# A minibinder for Chryseobacterium killer suppression protein HigA

Target HigA sequence: MIISFQNKKIREICEDDESGINYLEPEIIQSLKNRLSDFEAAKNMSEIPLGNPTEFSVDKKVYFTIELSKKYKLIFVINNLNLQTSEVLDWTKITRIKITEIHNEQNTSIFT

Starting binder sequence: MNKKQIKGRKKWEERVKIRKLLYKLGPKANPKDALPIIKKAGITAEQLAEMIEIMKDDEESADKIKYYEIVLEIMKKQ

This is the structural model for those sequences.
């Protein structure tokens, strides 16, 4: 799948172990790498094998969560153009994602 | 990890290396000066094209995207 990032900070955490250790324990960094590896290997969202990927809506905007651990979740959005989201979302058509945040157990961003 | 997960890990690590190289390399002077560096790194035209799409999704600068679009066109002519 095509993986993009909302900002440089989340990109550096996902791509650079030295940046990640300032925010996350080594086990969580390893889990994050495993999820990113699964996204890279997957043709579409239906092929994601682990982390209990879950869609949810806020103000009619669709988000995804995937578990990094019991404590942390990766938050991302669909970046496919012209994808219809009015009813049941077809995961086989989701081929582009944008990673936005990592949330702790209290559903707050690990930033700020 | 199964074979698919190992392959995905290698693809992800390769993409990270390509992104870091390209984001550091350009935009600079002449797009033709990028070609030897890109070839030495083993980056294909297909990989560069995909990285340009990622740059657009990341909302990278128009100058960086244009620079690599020119590089891609030069690579396709070889």
């Amino acid at each position: 799948m095509i993986i993009s990032f909302q900002n440089k900070k989340i990109r550096e955490i996902c791509e650079d172990d030295e940046s990640g250790i300032n925010y996350l324990e080594p086990e969580i960094i390893q889990s994050l790498k495993n999820r990113l590896s699964d996204f890279e290997a997957a043709k579409n969202m239906s092929e994601i094998p682990l982390g209990n990927p879950t869609e949810f809506s806020v103000d009619k905007k669709v988000y995804f969560t995937i578990e990094l651990s019991k404590k942390y979740k990766l938050i991302f959005v669909i970046n496919n153009l012209n994808l219809q989201t009015s009813e049941v979302l077809d995961w086989t058509k989701i081929t582009r994602i944008k990673i936005t945040e990592i949330h702790n157990e209290q559903n707050t961003s690990i930033f700020t | 990890m199964n074979k698919k997960q190992i392959k995905g890990r290698k693809k992800w690590e390769e993409r990270v290396k390509i992104r870091k190289l390209l984001y550091k390399l350009g935009p600079k002077a002449n797009p033709k000066d990028a070609l030897p560096i890109i070839k030495k790194a083993g980056i294909t035209a297909e990989q560069l094209a995909e990285m340009i799409e990622i740059m657009k999704d990341d909302e990278e600068s128009a100058d960086k995207i244009k620079y690599y679009e020119i590089v891609l066109e030069i690579m396709k002519k070889q």

All structures and binding effects here are model predictions, so experiments might show something different.

## Helix 1 and its neighbours

Q: What happens to binding of the target when the binder carries Q5→T/R19→I/K20→R?

A: Predicted binding deteriorates sharply, and the variant cannot be placed reliably on the target. Binder Q5 and K20 made little contact, whereas R19 formed a salt bridge with target E15. Losing that bridge is a plausible cause, though the mutations are not separated. The starting design remains the template, the best design so far.

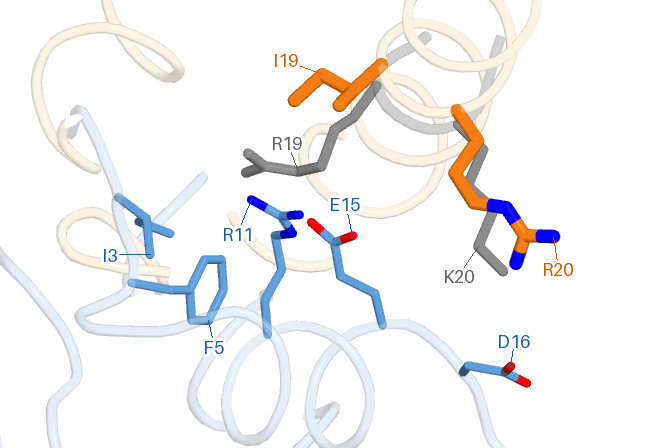
R19→I and K20→R, overlaid on the template's pose, with old side chains gray, new ones orange and target residues, including R11, E15 and D16, blue. Throughout, dashed lines are the polar contacts of just the one model drawn; some don't hold up in repeat predictions, and the text doesn't count them.

Q: Does Y23→R help or harm binding?

A: It is predicted to harm it. Binder Y23 rested against target R11. Arginine pairs with target E15 but brings positive charge beside R11, and that repulsion may outweigh the gain. Binder E53 also loses its bridge to target R96.

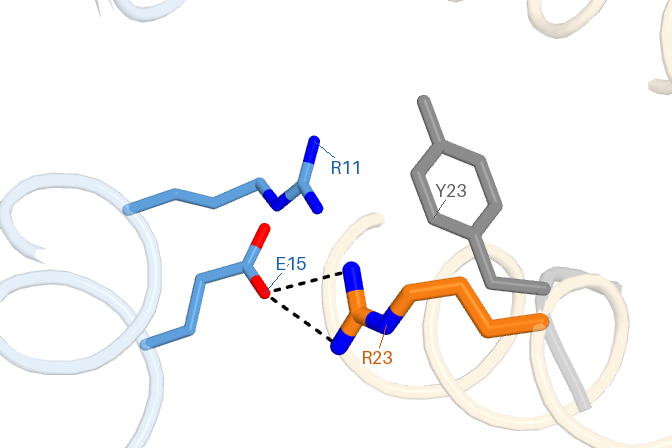
Y23→R with target R11 and E15.

Q: How does Q5→N alter the way the binder recognises the target?

A: Modelled recognition improves, and this variant becomes the template. Binder Q5 had no lasting partner, while asparagine hydrogen-bonds to target D38 and the backbone of target N34. The shorter side chain apparently positions its amide better. Binder E50 also gains contact with target I2.

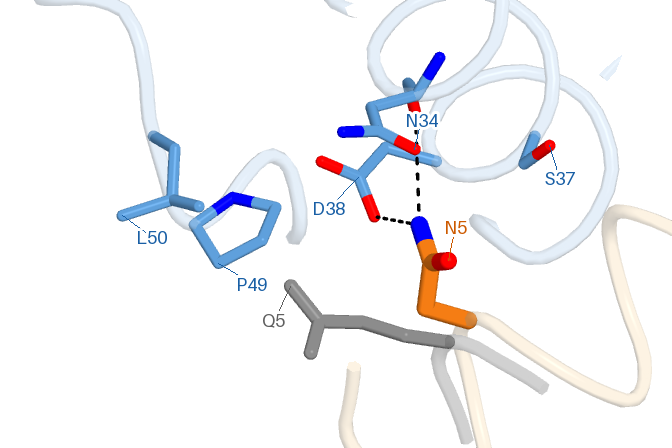
Q5→N with target N34, S37 and D38.

Q: If K20→E/Y23→K/E53→R were the only difference from the template, would binding remain the same?

A: No, it is expected to fall steeply. Binder position 20 loses an already faint contact, K23 lacks tyrosine's packing against target R11, and R53 puts a like charge near target R96. Lost packing and repulsion may both contribute.

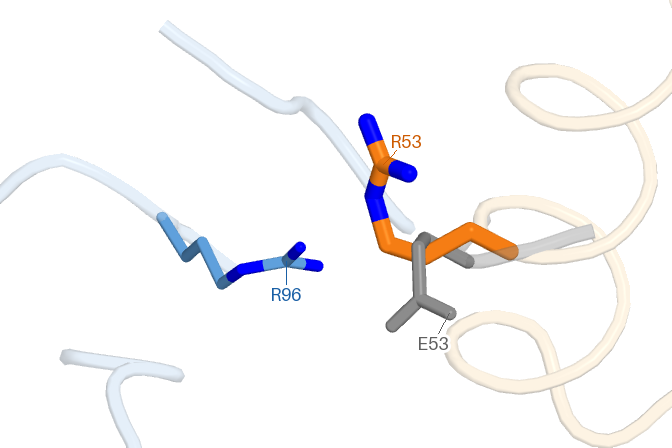
E53→R with target R96.

Q: For the K4→E/R19→Q/E53→L variant, in which direction does binding move, if any?

A: Far downward, by prediction. Binder E4 gives up lysine's packing on target A41 and bridge to target E47, while Q19 only grazes target R11 and E15. Binder L53 settles against target R96, but seemingly cannot offset the missing charge pairs.

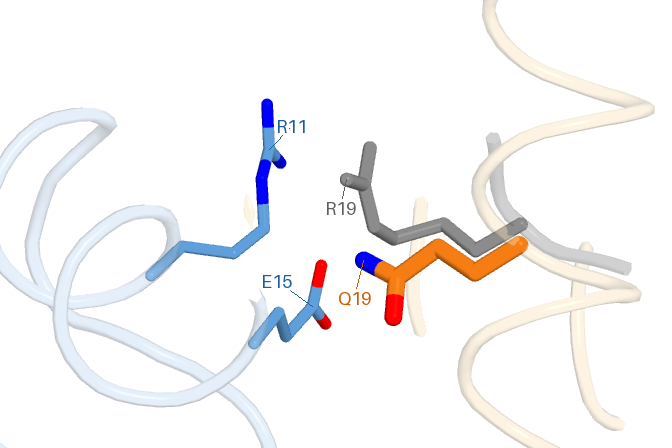
R19→Q with target R11 and E15.

Q: What happens to binding when the binder carries M1→S/R19→H/D58→M?

A: Computed binding deteriorates greatly, with no dependable bound arrangement. Binder M1 hardly met the target, but R19 paired with target E15 and D58 with target R11. Mostly neutral histidine and nonpolar methionine are probably poor substitutes for those charges.

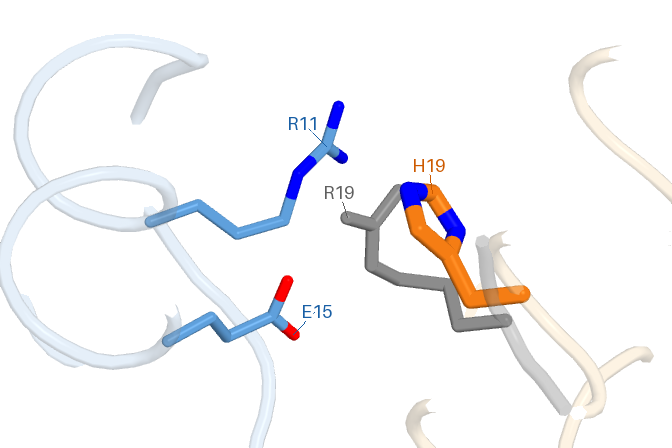
R19→H, overlaid on the template's pose, with target R11 and E15.

## The patch around target E40 and its flanks

Q: Put plainly, does R15→Q help or harm binding?

A: It harms predicted binding. Binder R15 formed a salt bridge with target E40, which the shorter, neutral glutamine scarcely reaches. This acidic spot appears to favor a long, positive partner.

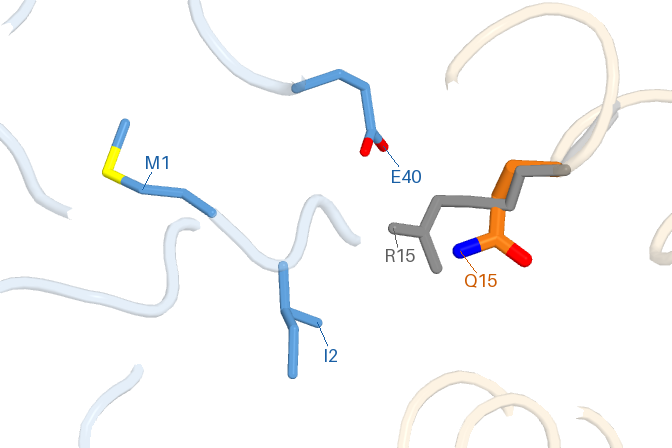
R15→Q with target M1, I2 and E40.

Q: How does W12→L alter recognition of the target?

A: Recognition worsens in the model. Binder W12 lay against target I3, F5, E15, L36 and E40, and leucine keeps only L36 and E40. Binder K11 also loses its bridge to target E40. Hydrophobic character seems insufficient without the broad ring.

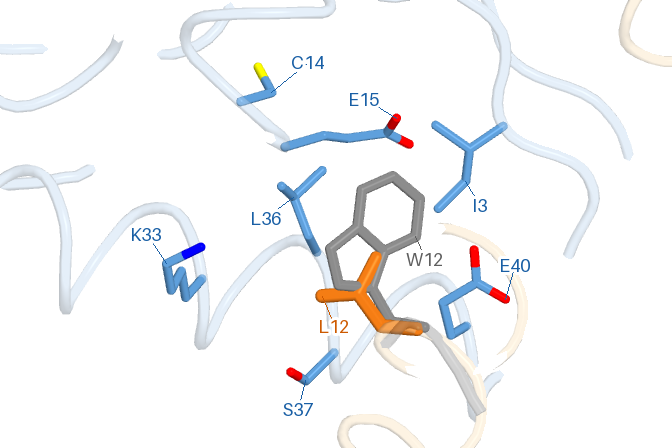
W12→L with target I3, E15, L36 and E40.

Q: If the template changed only by K4→I/R9→S/D57→N, would binding remain the same?

A: No, a large decrease is predicted, and no trustworthy complex emerges. Binder K4 had bridged to target E47 and binder D57 to target R96, while R9 made only light contact. Removing these charges may explain the drop, but their separate effects are unknown.

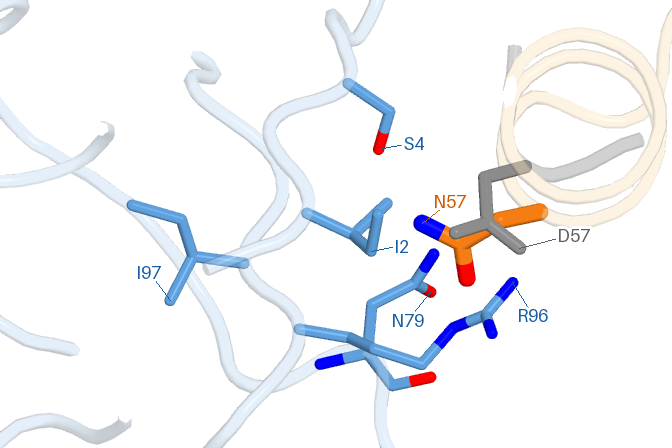
D57→N, overlaid on the template's pose, with target S4, N79 and R96.

Q: For the W12→K variant, what is the direction of any change in binding?

A: Downward: computed binding deteriorates. Lysine hydrogen-bonds to the backbone of target C14 and still lies against target L36 and E40. Like leucine, however, it loses target I3, F5 and E15, again suggesting that the ring's coverage matters.

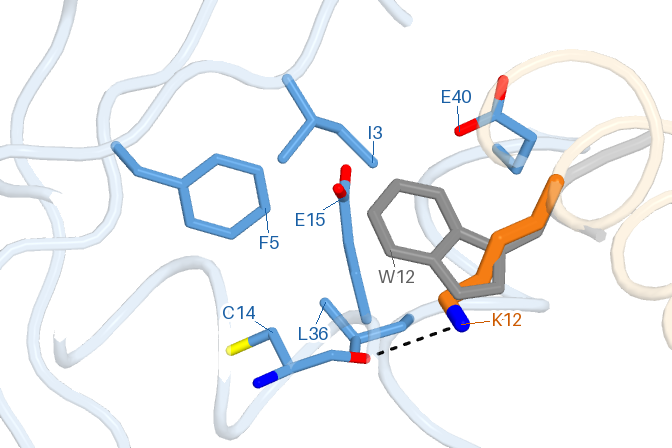
W12→K with target I3, F5, C14, L36 and E40.

## The far end of helix 1

Q: What happens to binding when the binder carries L22→G/Y23→D/A29→I?

A: Predicted binding improves, and this variant becomes the template. None of the new residues touches the target steadily, and tyrosine's packing on target R11 is gone, so direct contacts do not explain the gain. It may be indirect: binder R15 now also engages target I3 and E15, although binder D57 loses its bridge to target R96 and binder D58 its hydrogen bond to target F5.

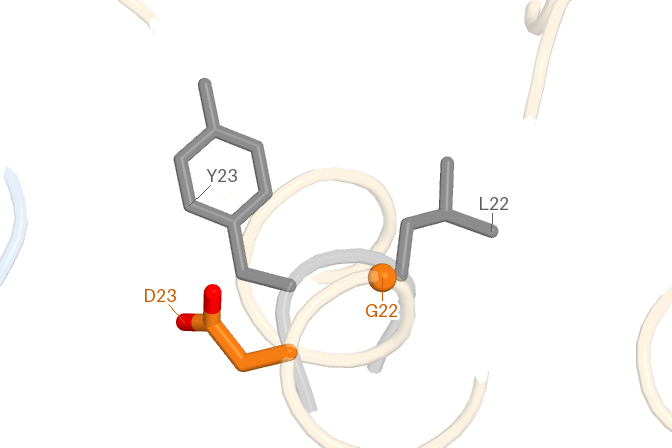
Y23→D and L22→G, with the old binder overlaid on the new pose and no target residue near enough to draw.

## Helix 3, the acidic loop and the target's first strand

Q: Does I54→A help or harm binding?

A: It is predicted to harm it severely. Binder I54 packed against target I2, which alanine merely brushes, and binder E50 loses that residue too. Salt bridges to target R96 return, yet apparently cannot replace the hydrophobic fit.

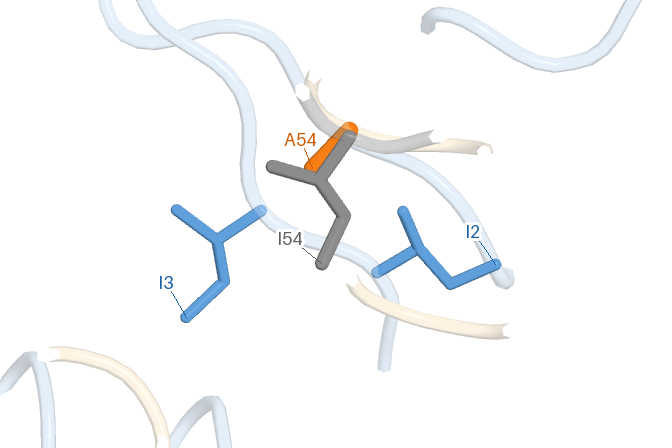
I54→A with target I2 and I3.

Q: How does R15→Q alter recognition on the present template?

A: Modelled recognition worsens greatly. Here binder R15 bridged to target E15 and E40, lay against target I3 and hydrogen-bonded to its backbone. Glutamine retains only a faint touch on E40. Arginine's expanded role may be why the same mutation costs more than before.

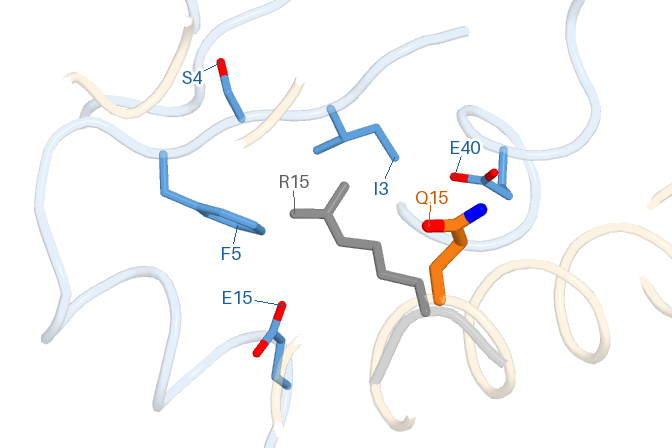
R15→Q with target I3, E15 and E40.

Q: If M1→V/K11→A/D58→E were the only difference from the template, would binding remain the same?

A: No, it is expected to drop sharply. Binder position 1 makes little contact either way, and A11 still touches target E40 but cannot form lysine's salt bridge. Binder E58 keeps aspartate's packing on target S4 and F5 and its bridge to target R11, though not its backbone hydrogen bond to R11. The lost charge, the longer acid or both could be responsible.

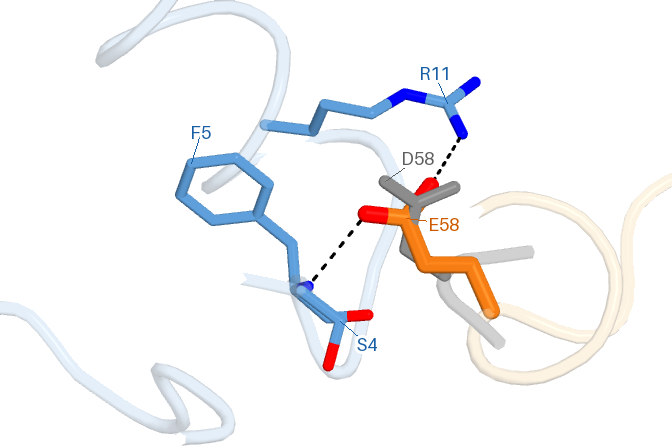
D58→E with target S4, F5 and R11.

Q: For the E53→Q/I54→A/D58→E variant, which way does binding shift, if at all?

A: Steeply downward, by prediction. Binder Q53 gains packing on target R96 and E58 keeps the bridge to target R11, but A54 loses target I2. Binder R15 and R19 also lose their bridges to target E15. Since I54→A was very damaging alone, it probably contributes here.

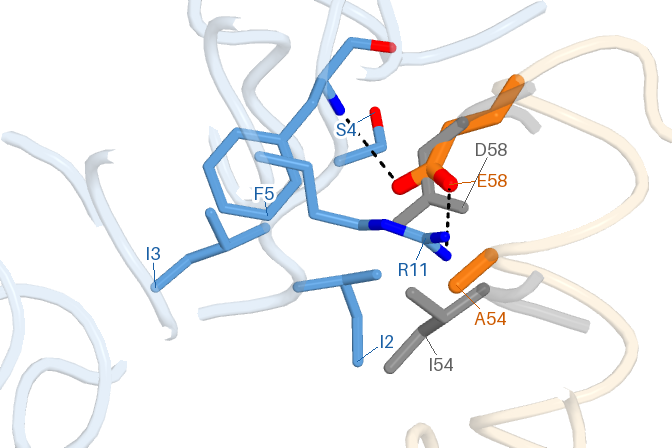
D58→E and I54→A with target I2, I3, S4, F5 and R11.

Q: What happens to binding when the binder carries E53→Q/D58→E/Y67→A?

A: Computed binding deteriorates, and the template stays. Binder Q53 again meets target R96, E58 still pairs with target R11, and position 67 has no stable target contact before or after. These contacts offer no clear cause, though binder D57 losing target S4 hints at a shifted fit.

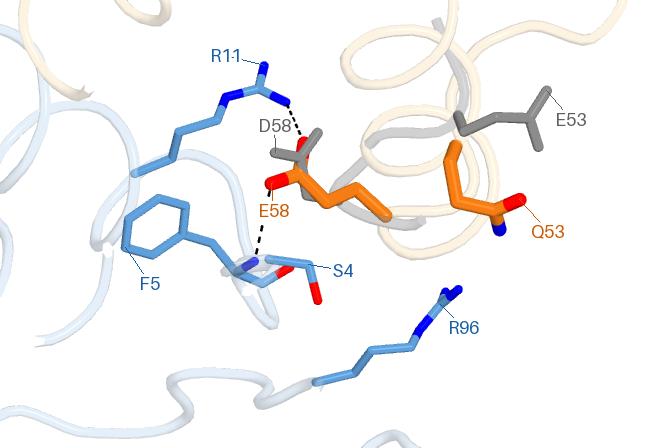
D58→E and E53→Q with target S4, F5, R11 and R96.

## The whole interface

The best design carries Q5→N/L22→G/Y23→D/A29→I and is predicted to bind far better than the start, with a confidently modelled interface.

Final binder sequence: MNKKNIKGRKKWEERVKIRKLGDKLGPKINPKDALPIIKKAGITAEQLAEMIEIMKDDEESADKIKYYEIVLEIMKKQ

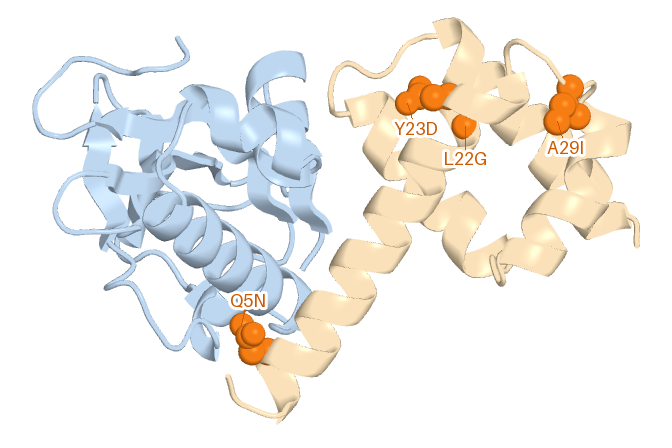
The final complex, with the target pale blue, the binder pale orange and side chains that differ from the start as orange spheres.

The predictions favor a broad aromatic ring at binder position 12, arginine at 15 for target E15 and E40, a short amide at 5 for target N34 and D38, and a bulky hydrophobic side chain at 54 against target I2. Single mutations support each of these. Combined mutations suggest, less firmly, keeping binder K4, K11 and R19 positive and retaining aspartate at 57 and 58, opposite target K98 and R11. The predictions disfavor shrinking binder W12 or I54, neutralising R15, and placing positive charge at binder position 23, or possibly 53, near the target's arginines.